# Substitutions in a minibinder against ribonuclease VapC

Target, ribonuclease VapC: MIVDTSALLAILFDEPDAERYARALADADTVRLSAGSFVEAAIVVEAQTNASGRGQFDALVRRAAIVIEPFTEEQAHIARQAYTDFGKGRHPASLNFGDCFAYALARATAEPLLFKGEDFGRTDITPALPSPRKSSQQPRRK

Starting binder: GSRKTRELLAEKAGLEREYAETAAEHAAAEADGSGEAKREAHRLRSKLKPLALFILMVSIYLVKAQAEDEEERRRRGQ

Co-folded model of the target and the binder:
């Protein structure tokens, strides 16, 4: 299973569905994180927390037994194409720079991706968890 | 403390008890060393990972909740 920055930060910051993401990490046989996604998460942690938060991020990576995978030339080509196909301003998935690292690793490994939100669900990536939000809402009765 | 802090403390205590019990079973299975005990030890180790991760998660949220309680106490005690 590949994990995106968004799911890790949701756990660290107690965002909605944090427990679902943590359970997915705990139950997976193998958890992989792109080196690019690691850097992105580390930068957000530095900007929004202190030395304690950095220690907590490191503990999360260790206790979830997350394997940090190198970002390869093959993945760079996949990431470049992903932005062309699904990028912000080009497609409803609206992938940003950071999203492309997780996308590339998931495509290169053919593994499902754990992420928060809807963006990756609008791509050809297999989600590790079903989306918490339904498609269209029915009119409310009352 | 606050209701949030009390709930996190109770959750952490429950997870720590389950971890301690599971760790003891794992140690017993490791000491046995038979083929069946090896499979049981592997199963028990797979239960310890989720417990350790959730204890970490609750500990993070508990520190935050306690800091919020202390800040609120200071504002009300002025």
């Amino acid at each position: 299973m590949i994990v995106d920055t968004s799911a890790l930060l949701a756990i660290l910051f107690d965002e909605p569905d944090a427990e679902r993401y943590a359970r997915a990490l705990a139950d997976a046989d193998t958890v992989r994180l792109s080196a690019g996604s690691f850097v992105e998460a580390a930068i957000v942690v530095e900007a929004q927390t202190n030395a304690s938060g950095r220690g907590q991020f490191d503990a999360l990576v260790r206790r979830a037994a997350i394997v940090i995978e190198p970002f390869t030339e093959e993945q760079a080509h996949i990431a470049r194409q992903a932005y062309t196909d699904f990028g912000k301003g080009r497609h409803p998935a609206s992938l940003n720079f950071g999203d492309c690292f997780a996308y590339a690793l998931a495509r290169a490994t053919a593994e499902p991706l754990l992420f928060k939100g809807e963006d990756f669900g609008r791509t050809d990536i297999t989600p590790a968890l079903p989306s918490p939000r339904k498609s269209s809402q029915q009119p409310r009765r009352k | 403390g606050s209701r949030k802090t009390r709930e996190l403390l109770a959750e952490k205590a429950g997870l720590e008890r389950e971890y301690a019990e599971t760790a003891a079973e794992h140690a017993a299975a490791e000491a046995d060393g038979s083929g069946e005990a090896k499979r049981e030890a592997h199963r028990l180790r797979s239960k310890l990972k989720p417990l350790a991760l959730f204890i970490l998660m609750v500990s993070i949220y508990l520190v935050k909740a306690q800091a919020e309680d202390e800040e609120e106490r200071r504002r009300r005690g002025q």

All structures and binding effects described here were predicted by computation, and none was measured.

## Around target Arg63

The first variant changed binder Ser59 to Glu. The serine sat on the binder's second helix and had no steady contact with the target. The substitution helped predicted binding greatly, and this variant became the incumbent, the best design so far and the base for further changes.

Glu59 formed a salt bridge with target Arg63, probably because it supplied the reach and negative charge that serine lacked. Binder Ala52 and Leu53 also settled against that arginine. Elsewhere, binder Met57 exchanged target Ile11 for Ala18, binder Phe54 left target Ala22, and binder Tyr61 lost its hydrogen bond to the backbone of target Ile11.

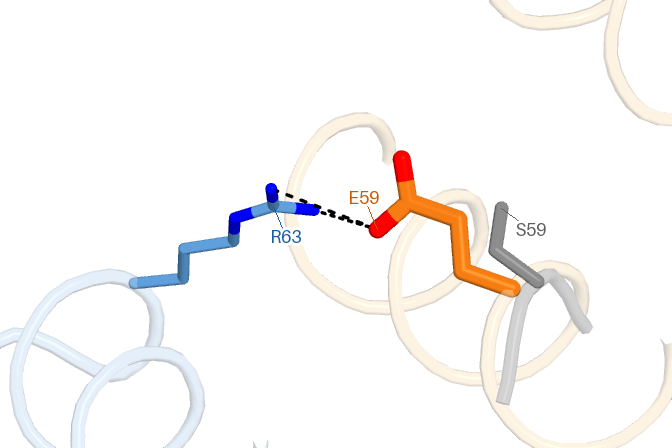
Binder Ser59 to Glu beside target Arg63, with the old side chain in gray, the new one in orange and the target in blue. Each close-up shows one of several predicted models, with close polar atoms joined by dashes; the text goes by what most predictions agree on, which may be fewer bonds.

The next substitution was binder Leu53 to Phe. The leucine, also on the second helix, lay against target Leu25, Ala26, Arg63 and Ala64. With phenylalanine, the design ended up binding far worse in the prediction, and the incumbent stayed. The binder could not be placed reliably on the target, so there were no new contacts to interpret. A rigid aromatic ring may have been too bulky for this spot between two target helices.

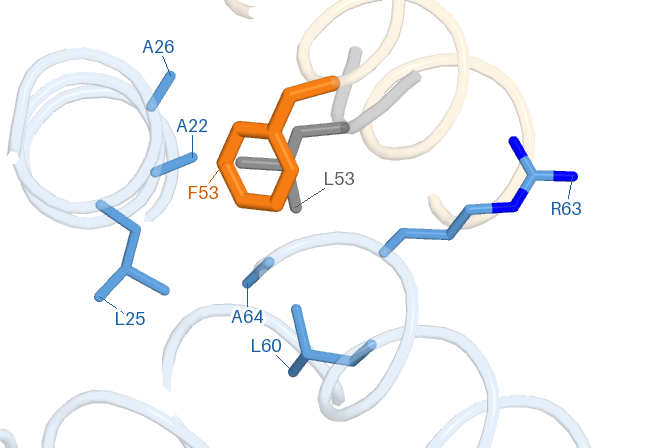
Binder Leu53 to Phe among target Ala22, Leu25, Ala26, Leu60, Arg63 and Ala64.

Farther along the helix, binder Val63 to Leu altered a residue that only grazed target Ser52 and Gln56. Predicted affinity went down, and valine was kept. Leucine brushed the same residues just as lightly, so the contacts did not explain the loss.

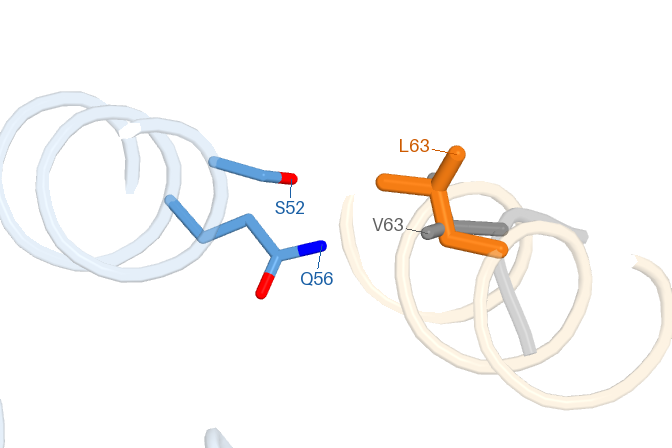
Binder Val63 to Leu near target Ser52 and Gln56.

## The middle of the binding helix

Binder Leu56 to Gln put a polar side chain where leucine had rested on target Ala59, Leu60 and Arg63. Introducing it lowered predicted binding sharply, and the variant was dropped. No dependable bound arrangement emerged. The likely cost was burying an amide, which needs hydrogen-bond partners, against a largely nonpolar stretch of target helix.

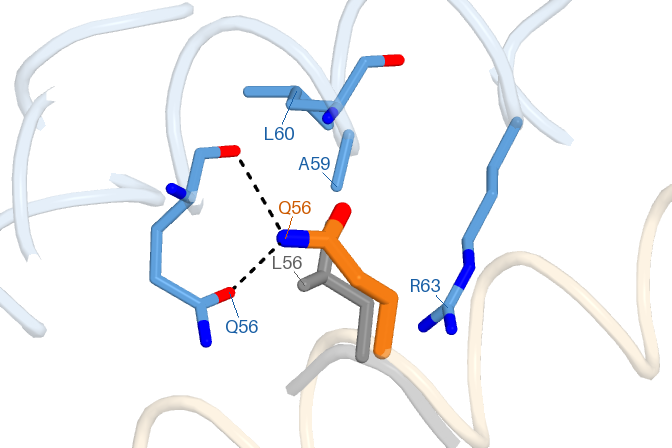
Binder Leu56 to Gln with target Gln56, Ala59, Leu60 and Arg63.

One turn back, binder Ala52 was changed to Gln. The alanine touched target Arg63 and hydrogen-bonded to it through its own backbone. Carrying glutamine, the binder was severely impaired in modelled binding compared with the incumbent, so alanine remained.

The backbone hydrogen bond survived, but binder positions 52 and 53 both stopped packing against target Arg63, and binder Met57 lost target Ala18. The longer side chain probably crowded a place where the binder's backbone came close to the arginine.

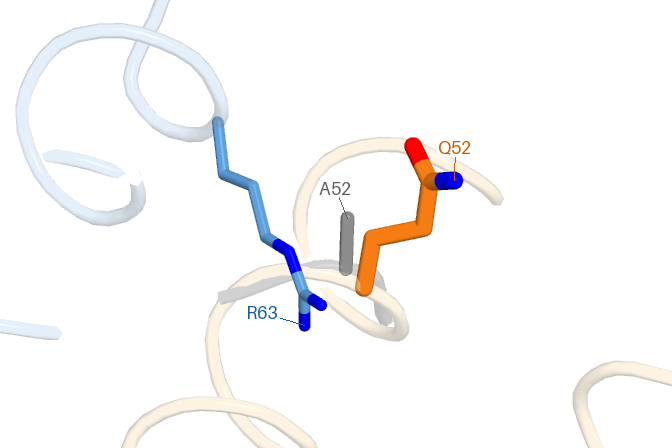
Binder Ala52 to Gln beside target Arg63.

Binder Met57 to Arg replaced a side chain that lay along target Ala18, Glu19 and Ala22. Relative to the incumbent, it made the predicted interaction neither clearly stronger nor weaker, and it was not adopted. Arginine kept the contact with target Glu19 and formed a salt bridge with target Asp14, but left both alanines. The new charge pair may have roughly offset the lost nonpolar packing.

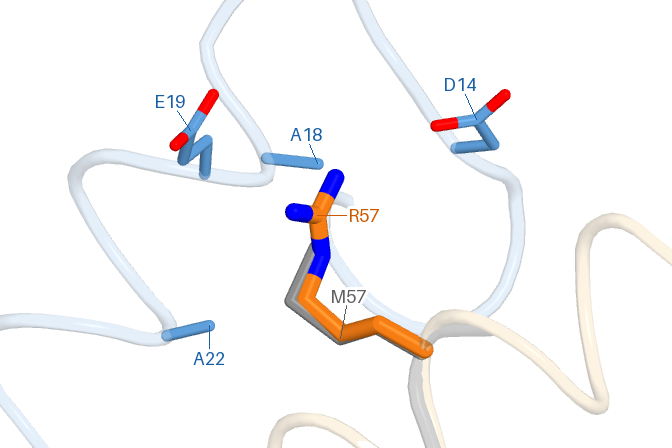
Binder Met57 to Arg with target Asp14, Ala18, Glu19 and Ala22.

Binder Leu56 to Tyr returned to the leucine that covered target Ala59, Leu60 and Arg63. This substitution hurt predicted binding badly and was discarded. The complex was too uncertain to show where the tyrosine went. Together with the glutamine result, it suggested that the site needed both nonpolar character and moderate size, and that a large ring with a hydroxyl tip was a poor match.

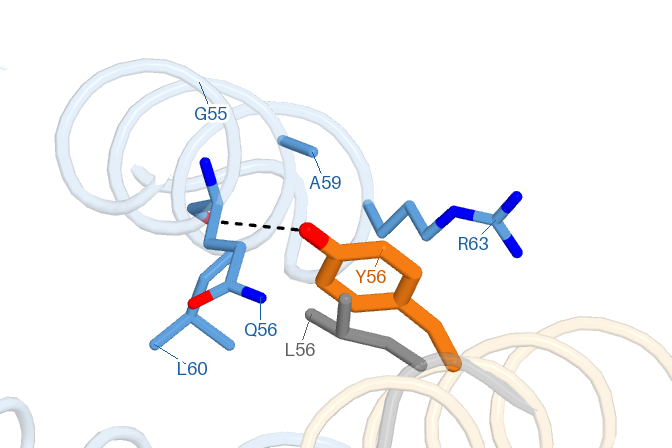
Binder Leu56 to Tyr with target Gly55, Gln56, Ala59, Leu60 and Arg63.

## Between target Leu25 and Ala64

Binder Leu53 to Trp brought the largest side chain to the position that contacted target Leu25, Ala26, Arg63 and Ala64. The design ended up with far poorer computed binding, and leucine stayed. As with phenylalanine, no trustworthy placement was found, which was consistent with a site too confined for an aromatic ring.

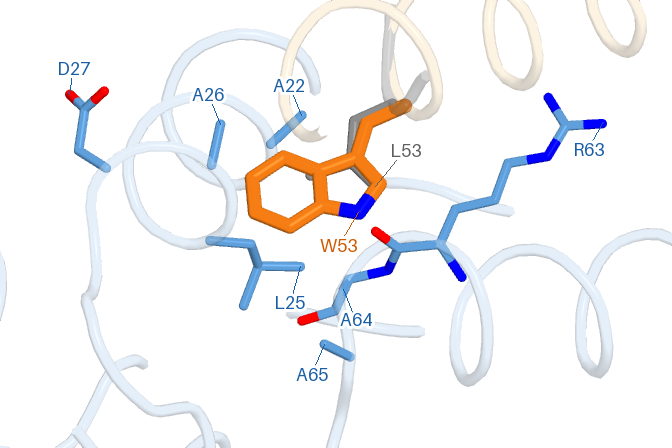
Binder Leu53 to Trp, with the variant laid onto the earlier design's pose, among target Ala22, Leu25, Ala26, Asp27, Arg63, Ala64 and Ala65.

Binder Leu53 to Glu placed a negative charge among those same target residues. Predicted affinity fell steeply, and the variant was set aside. Its position on the target was again unresolved. Although target Arg63 was nearby, the surroundings were mostly nonpolar, and stripping water from a carboxylate there probably cost more than any charge pairing could return.

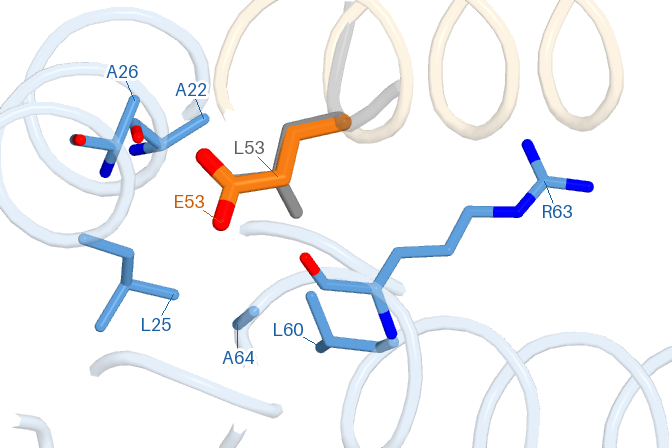
Binder Leu53 to Glu, with the variant laid onto the earlier design's pose, among target Ala22, Leu25, Ala26, Leu60, Arg63 and Ala64.

Binder Leu53 to Met offered the same patch an unbranched nonpolar chain. Introducing it left predicted binding essentially intact, and the incumbent was retained. Methionine kept all of leucine's partners and also reached target Ala22 and Leu60, while binder Ile60 lost its contact with target Leu12. A flexible side chain of similar volume apparently fitted the site, though its wider reach brought no clear benefit.

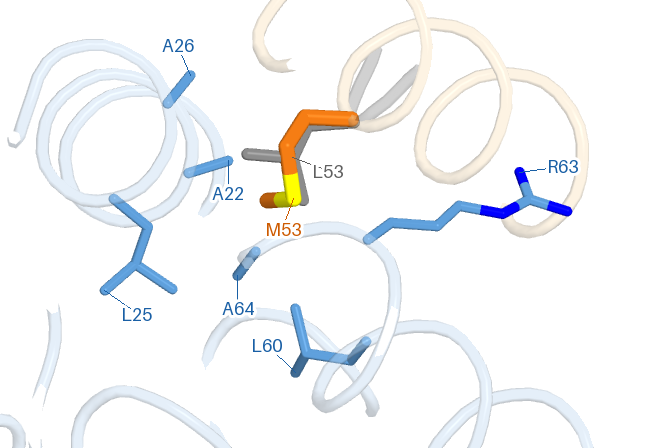
Binder Leu53 to Met among target Ala22, Leu25, Ala26, Leu60, Arg63 and Ala64.

Binder Leu53 to Gly removed the side chain that had spanned from target Leu25 and Ala26 to Arg63 and Ala64. Carrying glycine, the binder was predicted to bind far more weakly than the incumbent, and it was not kept.

The binder took up a different pose, with Gly53 only skimming target Ile11, Leu12 and Asp14. The leucine therefore seemed to help locate the helix on the target. Across the variants at this position, the simplest reading was that the space had to be filled by a medium-sized, nonpolar side chain without a ring.

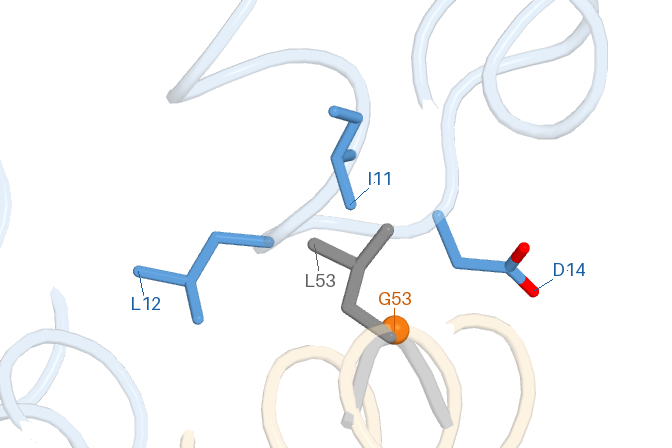
Binder Leu53 to Gly, with the old binder laid onto the new pose, near target Ile11, Leu12 and Asp14.

## The flanks of the interface

Binder Val63 to Tyr enlarged the residue that had only glancing contact with target Ser52 and Gln56. Relative to the incumbent, the modelled interaction was about equally strong, so valine stayed. Tyrosine leaned on target Ser52 and hydrogen-bonded to target Asn50. Such contacts may be worth little at an edge where water competes for them. Because tyrosine was tolerated, size alone could not account for the earlier result with leucine.

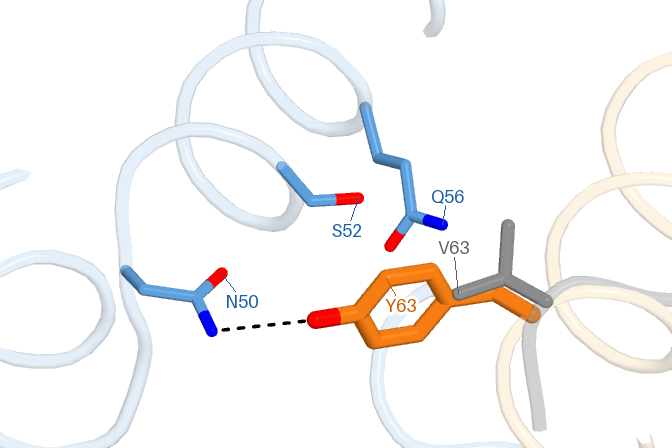
Binder Val63 to Tyr with target Asn50, Ser52 and Gln56.

Binder Ala52 to Gly took away the methyl group next to target Arg63. It made little difference to predicted binding and was not carried forward. Glycine kept the backbone hydrogen bond to the arginine but no longer packed against it, and binder Lys49 lost its hydrogen bond to the backbone of target Ala64. Set beside the glutamine variant, this suggested that staying small mattered more at position 52 than the methyl contact did.

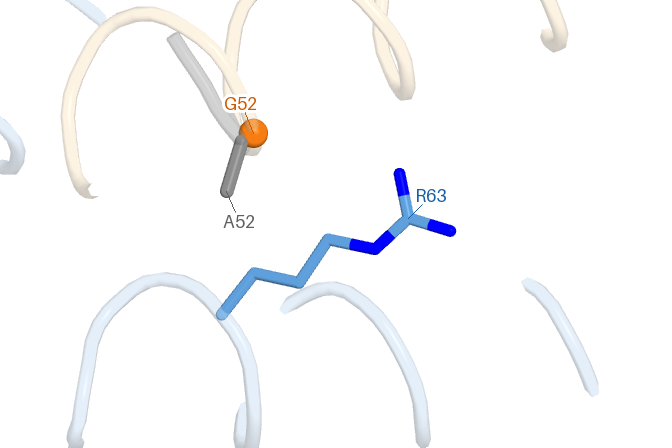
Binder Ala52 to Gly beside target Arg63.

Binder Tyr61 to Arg changed a second-helix residue that rested against target Asp14. With arginine, the design ended up binding far better in the prediction. It became the incumbent, now carrying both Glu59 and Arg61.

Arg61 preserved the packing against target Asp14 and added a salt bridge to it. A positive side chain probably suited this acidic part of the target better than a neutral ring. Arginine at binder position 57 had reached the same aspartate but given up other contacts, which may explain why the two variants fared differently.

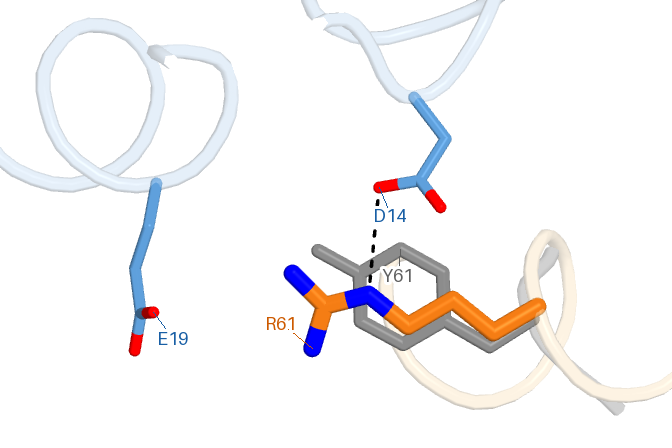
Binder Tyr61 to Arg with target Asp14 and Glu19.

Binder Pro50 to Leu replaced a proline within the second helix that touched target Ala26. Predicted affinity went up, and Leu50 joined Glu59 and Arg61 in a new incumbent.

Leucine kept target Ala26 and extended to target Arg23. Binder His42 gained a hydrogen bond to target Asp29, binder Leu53 shifted from target Ala26 to Ala22, and binder Met57 let go of target Ala22. The gain may have come from the added packing, from a more regular helix, or from both, since proline lacks the backbone NH that helical hydrogen bonding requires.

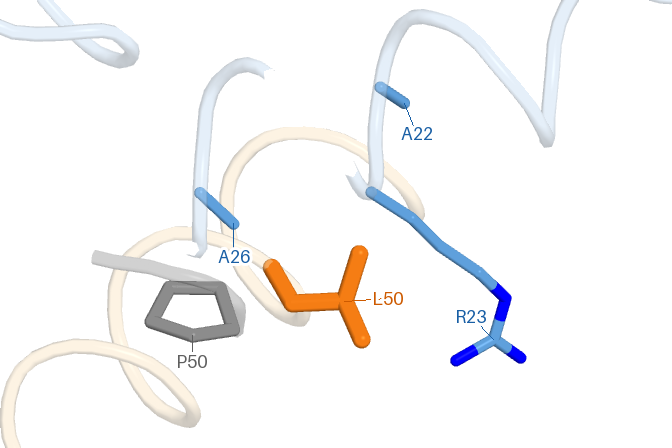
Binder Pro50 to Leu with target Ala22, Arg23 and Ala26.

## Between target Leu12 and Gln56

Binder Ile60 to Tyr changed a second-helix residue that sat against target Leu12 and Gln56. Introducing tyrosine lowered computed binding, and isoleucine was retained.

The ring left both partners and lay against target Phe13 and Asp14. Binder Leu50 gained target Ala22, binder Met57 traded target Glu19 for Ile11, and binder Leu56 lost target Ala59. The tyrosine apparently did not fit where isoleucine had been, and its new contacts seemed not to repay those it displaced.

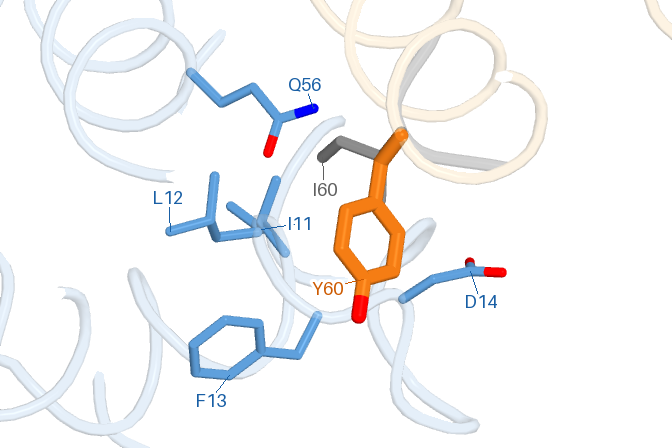
Binder Ile60 to Tyr with target Ile11, Leu12, Phe13, Asp14 and Gln56.

Binder Ile60 to Phe put a ring without the hydroxyl at the same site, between target Leu12 and Gln56. Relative to the incumbent, it made the predicted interaction much weaker, and it was rejected.

Phenylalanine kept both of isoleucine's partners, and binder Met57 gained target Ile11. Farther back along the helix, however, binder His42 lost its hydrogen bond to target Asp29, binder Lys49 lost its bond to the backbone of target Ala28, and binder Ala52 stopped packing against target Arg63. Accommodating the ring may have levered the helix away from these distant contacts.

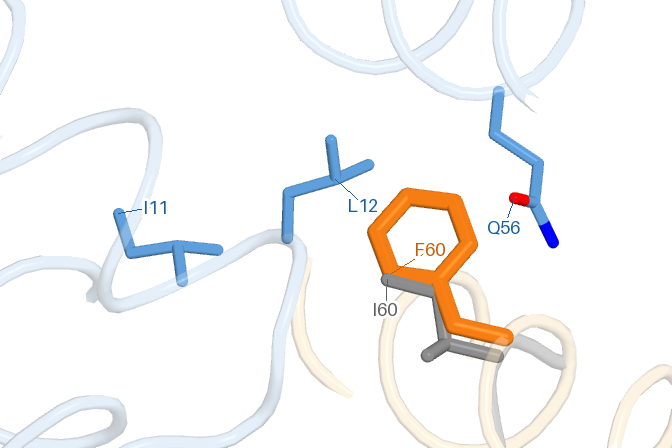
Binder Ile60 to Phe with target Ile11, Leu12 and Gln56.

## The whole interface

The best design overall combined Ser59 to Glu, Tyr61 to Arg and Pro50 to Leu. It was predicted to bind far better than the starting binder, and its interface was modelled with confidence.

Final binder: GSRKTRELLAEKAGLEREYAETAAEHAAAEADGSGEAKREAHRLRSKLKLLALFILMVEIRLVKAQAEDEEERRRRGQ

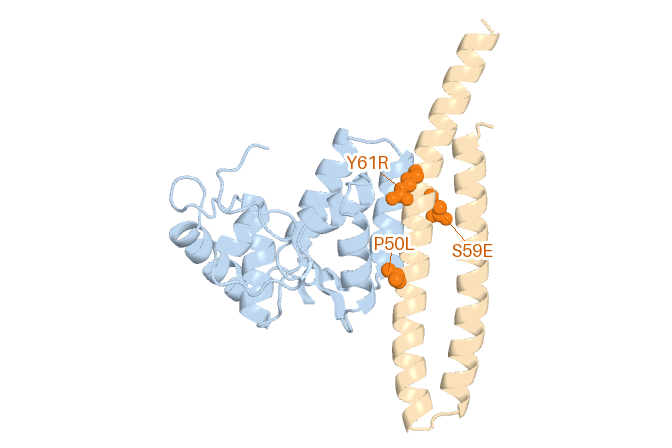
The whole final complex, with the target in pale blue, the binder in pale orange and the substituted binder side chains Leu50, Glu59 and Arg61 as orange spheres.

Against this target, the predictions favored a single contacting helix with an aliphatic center and complementary charges beside it. Binder Leu53, Leu56 and Ile60 formed the center, with methionine an acceptable alternative at position 53. The largest predicted gains came from pairing binder Glu59 with target Arg63 and binder Arg61 with target Asp14. Binder position 52 favored a small residue whose backbone could bond to target Arg63, and position 50 favored leucine over proline.

Binder position 57 accepted methionine or arginine, and position 63 accepted valine or tyrosine but fared worse with leucine. Binder His42, Lys49 and Phe54 also contacted the target, but they were never varied, so their preferences remained unknown. The predictions argued against aromatic rings at binder positions 53, 56 and 60, glutamate or glycine at 53, and glutamine at 52 or 56.